Variants of a minibinder against FK506-binding protein 1

Target, FK506-binding protein 1: MGVTVENISAGDGKTFPQPGDSVTIHYVGTLLDGSKFDSSRDRGTPFVCRIGQGQVIRGWDEGVPQLSIGQKANLICTPDYAYGARGFPPVIPPNSTLKFEVELLKIN

Starting binder: SLAKSIRILGKLLSIVQKAYKELKAMIADPNVSREDVRLYAIGLYHPVTAYLLLKEKVIREAKEFAAQ

Computed backbone of the complex, before any changes:
Amino acid sequence: MGVTVENISAGDGKTFPQPGDSVTIHYVGTLLDGSKFDSSRDRGTPFVCRIGQGQVIRGWDEGVPQLSIGQKANLICTPDYAYGARGFPPVIPPNSTLKFEVELLKIN
Amino acid sequence: SLAKSIRILGKLLSIVQKAYKELKAMIADPNVSREDVRLYAIGLYHPVTAYLLLKEKVIREAKEFAAQ
Repeated sequence: MGVTVENISAGDGKTFPQPGDSVTIHYVGTLLDGSKFDSSRDRGTPFVCRIGQGQVIRGWDEGVPQLSIGQKANLICTPDYAYGARGFPPVIPPNSTLKFEVELLKIN
Repeated sequence: SLAKSIRILGKLLSIVQKAYKELKAMIADPNVSREDVRLYAIGLYHPVTAYLLLKEKVIREAKEFAAQ
């Protein structure tokens, strides 16, 4: 599997995003060496995106729907489920496995 | 703080500007695969979205600051 979900704290266990849903999340993204490359928490604004539609990396599209509202989890995304061999040069190096501590705040 | 939010907004803008130039170069390069272009565009989508959301927060904070 290209994304691993490690639970940190439970959500409601009942309400999960469906493909096409808008999700509101807080996240902290780190490389495997622990260096932070991005954080919605540092910005003070949650991130909002549509899930399951290819607007975000595959690791989010497949990992975020496994979370229920209120859940915090680590999404550990292999390069194929993140930015691949090229990376995203201003931010993500080539062939990077990415770890996201995600909190699912709201669906729609 | 408002000052911190503005600083982060500037950092996001710099990332977006650099990534936009890179994406244009990738599209023009026949040796860059369509999949690499698509994946890079997803990478660009993220800071653009973050920028727009933070900009809205900055506008609200500036209005609140001025009203005090």

All structures and outcomes described here were computed, and none was measured experimentally.

The first variant, I42V in the binder's second helix, was predicted to weaken binding. Ile42 had packed against target Gln55, Val56 and Ile57, whereas valine reached only the latter two. The shorter side chain probably covered this target loop less fully, and the starting design was retained.

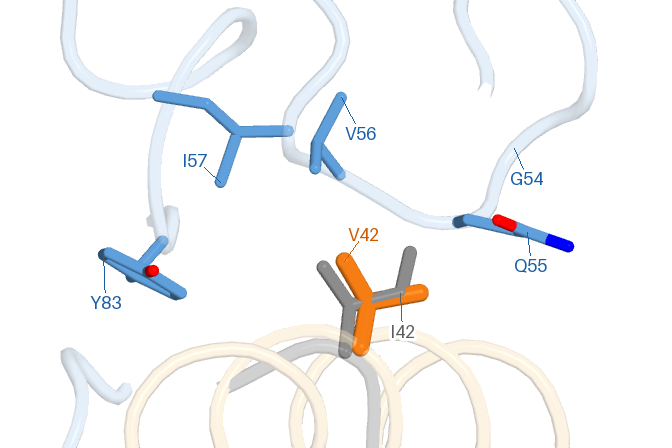
I42V near target Gln55, Val56 and Ile57, with the old side chain gray, the new one orange and target residues blue. Only one of the repeated predictions is pictured each time, with dashes for its possible hydrogen bonds; the discussion ignores those that don't recur across predictions.

For A50Y, also in the second helix, the predicted effect was strongly negative. Ala50 had rested against target Arg43 and Phe47, and with tyrosine the binder could not be placed reliably. A large ring may not fit where a methyl group sufficed.

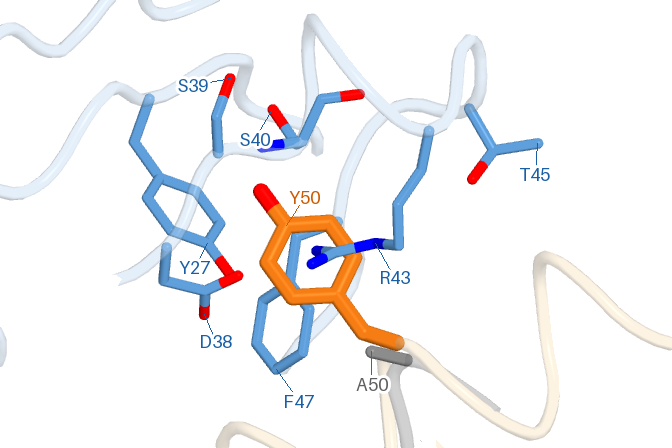
A50Y laid onto the earlier design's pose, with target Tyr27, Asp38, Arg43 and Phe47.

R34K/L44F was predicted to strengthen binding and became the best design so far. Neither residue at binder position 34 made a lasting target contact, and Phe44, like leucine, only grazed target Phe88. Binder Glu22 lost its salt bridge to target Arg86, and binder Tyr45 its hydrogen bond to target Gln55, so the contacts did not explain the gain.

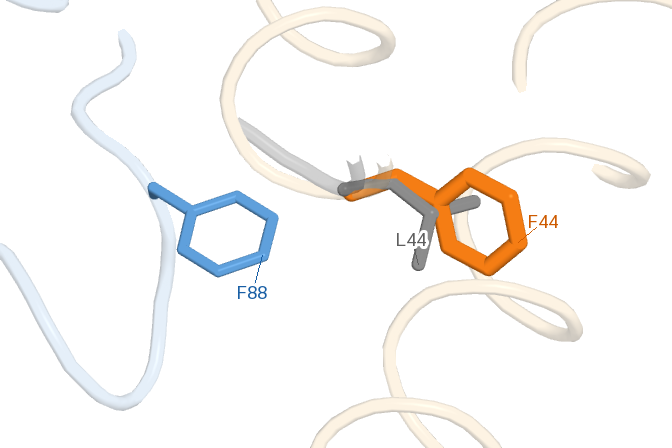
L44F beside target Phe88.

On this new background, D36Q/Y40V had a negative predicted effect. Neutral Gln36 still touched target Arg86 but lacked the salt bridge made by aspartate. Binder Tyr40 had lain against target Phe88 and hydrogen-bonded to the backbone of Pro89, whereas valine scarcely reached Phe88. Either loss could have mattered.

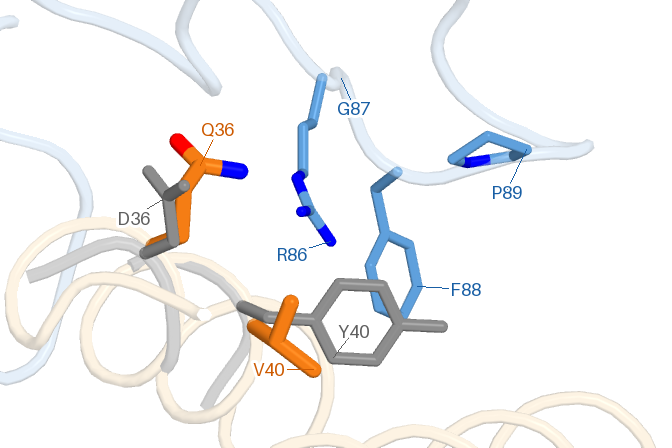
D36Q/Y40V with target Arg86, Phe88 and Pro89.

Weaker binding was also predicted for I8K/Y40V. In the first helix, Lys8 exchanged isoleucine's contact with target Arg43 for packing and a backbone hydrogen bond at target Asp42. Binder Val40 again gave up the tyrosine's interactions, a plausible cost, although neither edit was tested alone.

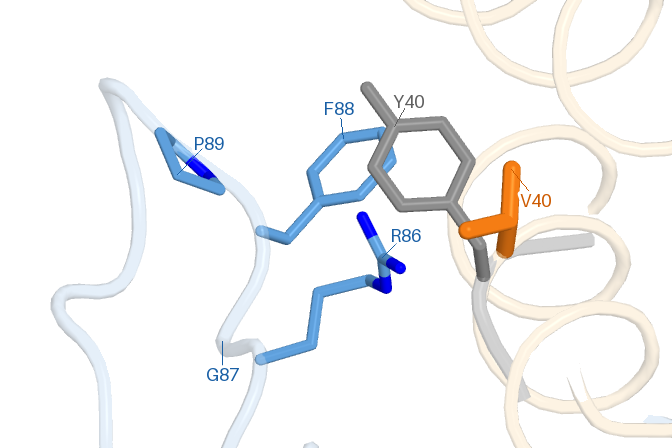
Y40V with target Arg86, Gly87, Phe88 and Pro89.

The predicted effect of L39S/F44L was negative. Small, polar Ser39 lost leucine's packing against target Tyr83, and nearby binder Ile42 parted from target Val56 and Ile57. The restored Leu44 contacted target Phe88, but this reversal of an earlier edit could not be judged separately.

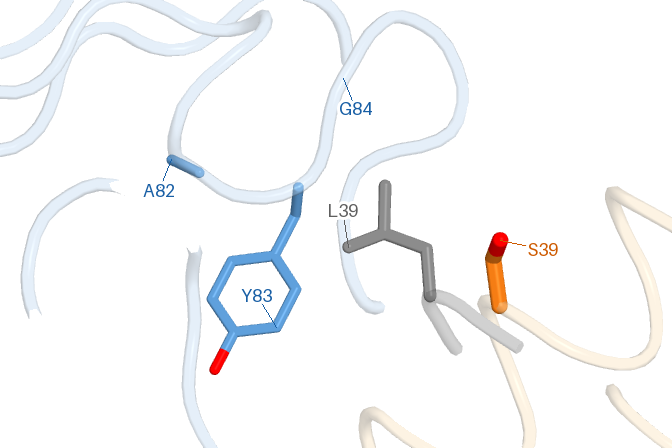
L39S near target Ala82, Tyr83 and Gly84.

L39G/A50N was predicted to weaken binding greatly. Glycine offered no side chain to target Tyr83 and may have destabilized the second helix. Binder Asn50 added hydrogen bonds to target Tyr27 and Arg43, while packing was lost at target Ile57 and Val48. The new polar contacts apparently did not offset the losses.

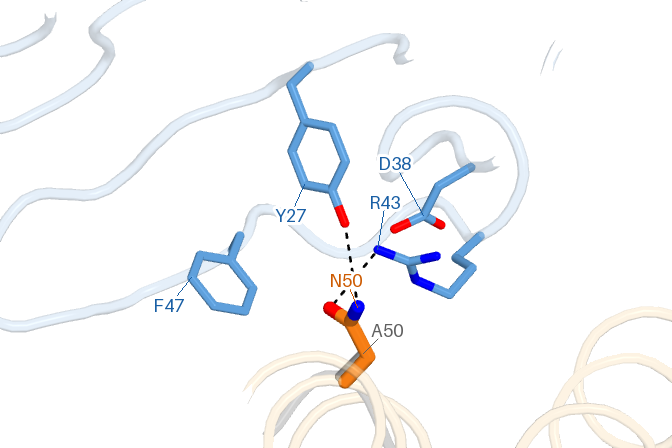
A50N among target Tyr27, Asp38, Arg43 and Phe47.

A19V, in the first helix, had a large negative predicted effect. Valine touched target Phe88 as alanine had, but binder Ile15 lost target Val91 while binder Tyr40 gained packing against target Pro89. The branched side chain may have altered how this target loop was seated, at a cost in this background.

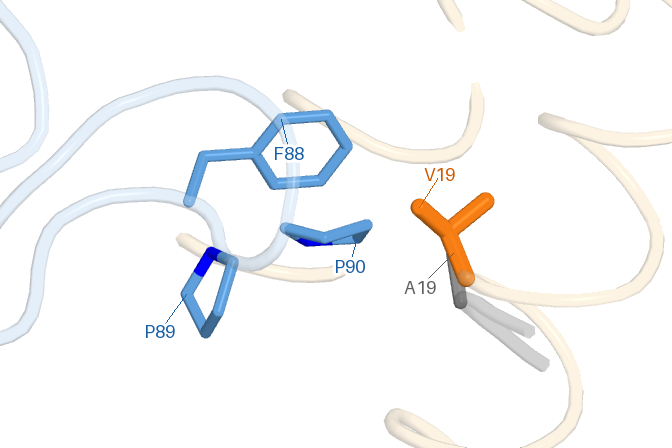
A19V beside target Phe88, Pro89 and Pro90.

With L39R/L54Y, binding was predicted to weaken sharply. Arg39 kept contact with target Tyr83, reached Gly84 and hydrogen-bonded to the backbone of Asp80, while binder Tyr54 stayed against target Arg43. However, binder Tyr40 lost its hydrogen bond, and binder Ile15 and Ala50 lost target Val91 and Arg43, respectively. The larger residues may have disturbed the surrounding fit.

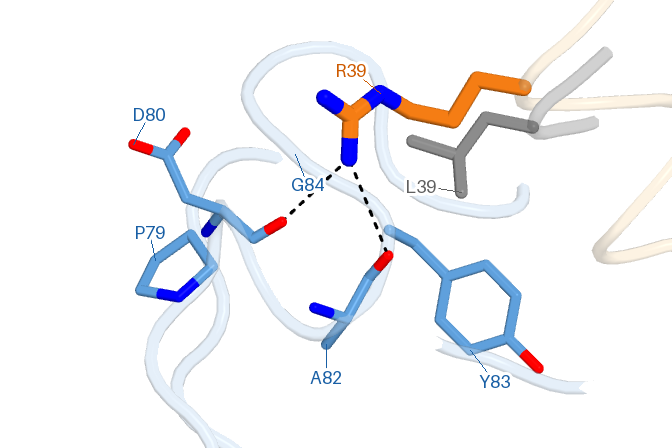
L39R with target Asp80, Tyr83 and Gly84.

For L12V/Y40F, the predicted effect was strongly negative. Binder position 12 only brushed target Arg43 with either residue. Binder Phe40 preserved the ring contact with target Phe88 but had no hydroxyl to donate to the Pro89 backbone. That missing bond was a likely cause, though valine's poorer helix propensity could have contributed.

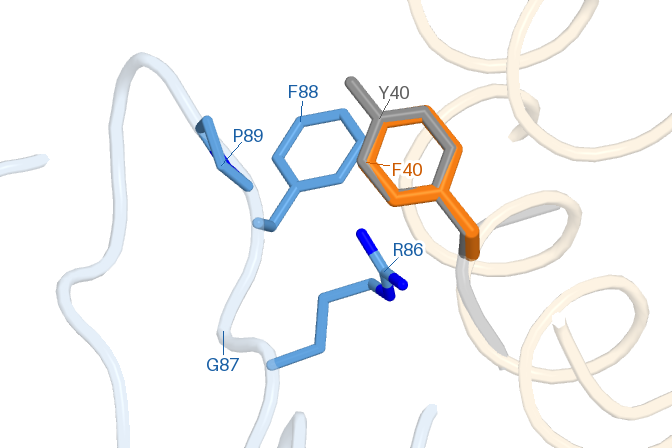
Y40F near target Phe88 and Pro89.

I8D/E22R had a positive predicted effect, and both first-helix edits were carried forward. Asp8 remained against target Arg43, where a negative charge may be favorable. Binder Arg22 packed against target Pro89, whereas glutamate had only skimmed Arg86. Binder Lys4, Leu12 and Val32 also gained contacts with target Asp42, Arg43 and Arg86, respectively, though binder Met26 and Ala50 lost some packing. Neither edit could be credited alone.

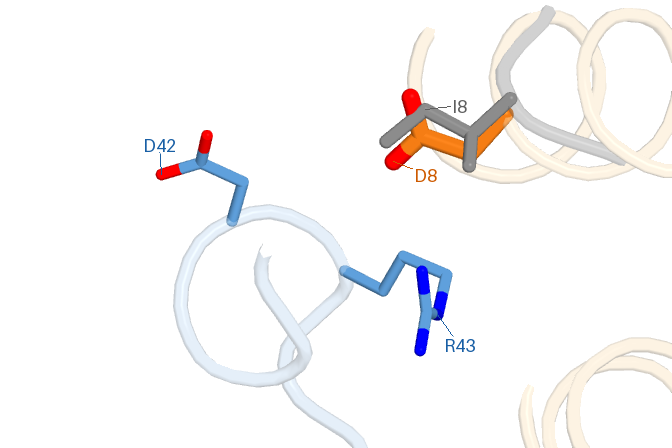
I8D beside target Asp42 and Arg43.

R22E/A50N was predicted to weaken binding greatly relative to this new best design so far. Glu22 traded target Pro89 for a salt bridge with Arg86, and binder Asn50 left target Phe47 to hydrogen-bond with the backbone of Phe37. The binder shifted, losing first-helix contacts with target Asp42 and Arg43, perhaps because asparagine fitted poorly in the alanine's space.

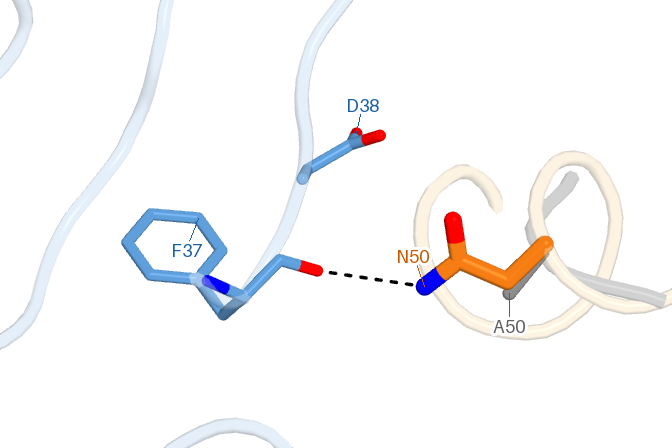
A50N with target Phe37 and Asp38, the old binder laid onto the new pose.

A large negative effect was predicted for I15N/D36E. Polar Asn15 lost isoleucine's hydrophobic contact with target Val91 and hardly met Pro90. Binder Glu36 retained the salt bridge to target Arg86 but not the packing, and binder Tyr40 lost its hydrogen bond. Together the edits appeared to loosen the hold on this target loop.

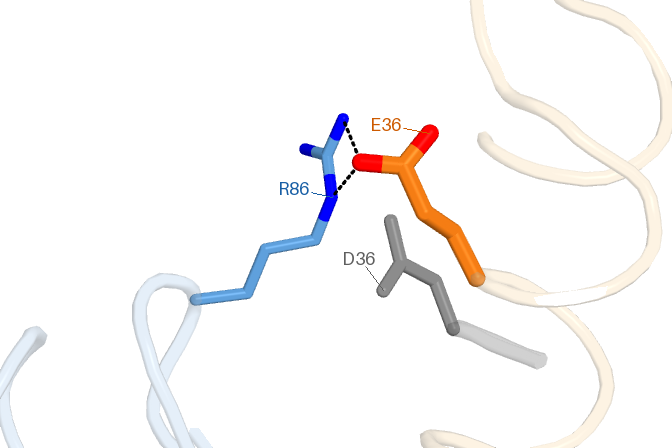
D36E beside target Arg86.

P47F, in the second helix, was predicted to strengthen binding and was adopted. Proline had made no persistent target contact, whereas binder Phe47 packed against target Asp38, Phe88 and Val91. The ring probably filled unused, largely hydrophobic space, and removing a proline may also have helped the helix.

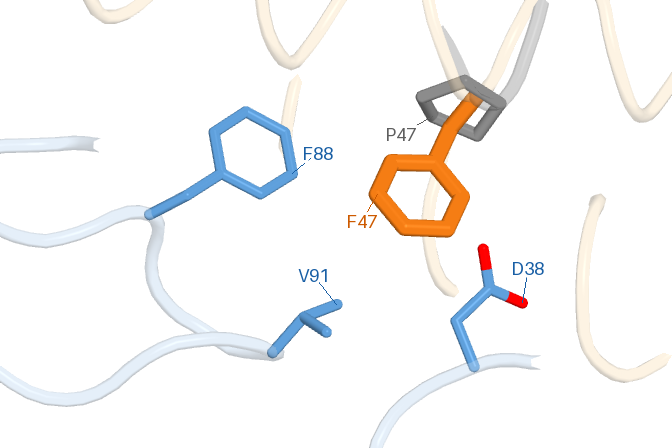
P47F among target Asp38, Phe88 and Val91.

Against that design, the predicted effect of F47K/A50V was negative. Lys47 formed a salt bridge with target Asp38 and still touched Phe88, but lost Val91. Binder Val50 added target Arg43 to its contact with target Phe47. The charge pair may have been a poor substitute for aromatic packing, or valine may have been too bulky.

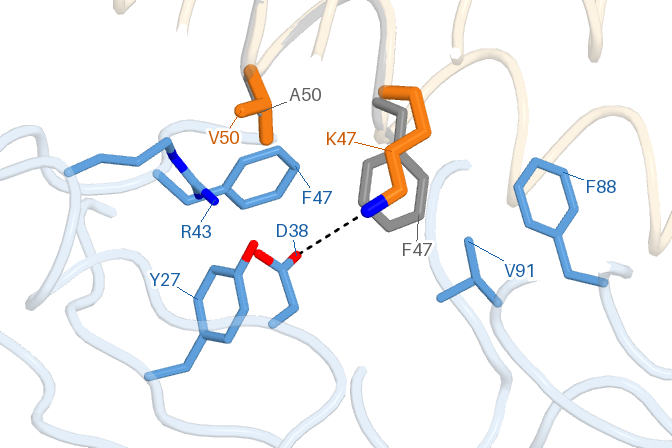
F47K/A50V with target Asp38, Arg43, Phe47, Phe88 and Val91.

A19V/Y45I left predicted binding essentially unchanged and was not kept. Ile45 lost only tyrosine's marginal contact with target Gln55. Binder Val19 again touched target Phe88, and binder Ile15 again lost target Val91. Binder Phe47, now also covering Val91, may have made valine tolerable, or Y45I may have compensated.

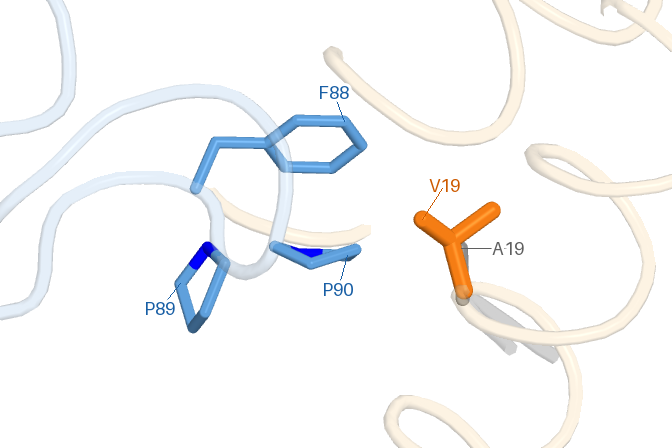
A19V with target Phe88, Pro89 and Pro90.

The predicted effect of R22G/L53I was neutral, and the best design so far stood. Gly22 gave up target Pro89, while binder Ile53 extended leucine's contact with target Phe47 to Thr45 and Val48. The edits either mattered little or offset each other.

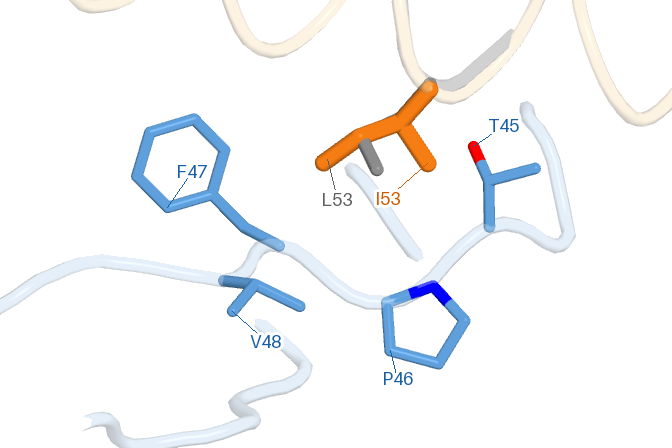
L53I near target Thr45, Phe47 and Val48.

I15V/R22W likewise made no appreciable difference to predicted binding and was set aside. Val15 maintained the contact with target Val91, and binder Trp22 the one with target Pro89, suggesting that other side chains could supply this packing.

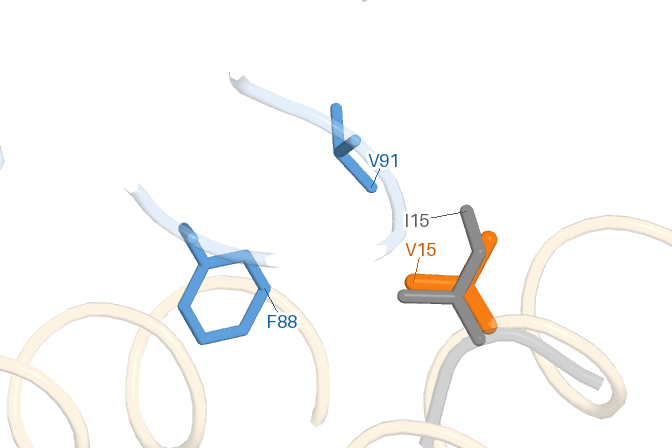
I15V beside target Phe88 and Val91.

The best design overall carried I8D/E22R/R34K/L44F/P47F. It was predicted to bind much more strongly than the starting design, and its interface was modelled with confidence.

Final binder: SLAKSIRDLGKLLSIVQKAYKRLKAMIADPNVSKEDVRLYAIGFYHFVTAYLLLKEKVIREAKEFAAQ

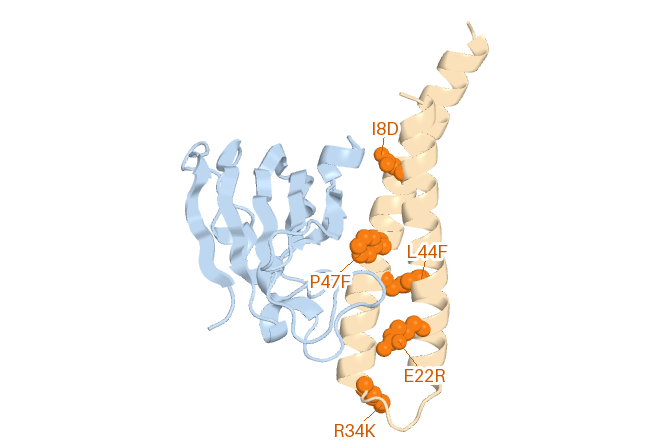
The whole final complex, with the target pale blue, the binder pale orange and side chains that differ from the start as orange spheres.

Overall, the predictions favored a largely hydrophobic face on the binder's second helix, with Leu39 against target Tyr83, Ile42 along target Gln55 to Ile57, and an aromatic ring at binder position 47 against target Asp38, Phe88 and Val91. Binder His46 hydrogen-bonded to target Tyr27 and contacted target Phe47 and Trp60, but was never varied. Binder Thr49, Ala50 and Leu53 also covered target Phe47, and every variant with a residue larger than alanine at position 50 fared worse.

Along the target loop from Arg86 to Val91, the predictions favored binder Asp36 for its salt bridge, Tyr40 for its ring and hydroxyl, and an aliphatic residue at position 15, although this evidence came from paired edits. Alanine was the safer choice at binder position 19. Binder Asp8 and Arg22 were favored together, though position 22 accepted quite different residues. The changes to avoid, by these predictions, were adding bulk at binder position 50, shortening Ile42, replacing Leu39 or Tyr40, and giving up hydrophobic packing for a new hydrogen bond or salt bridge.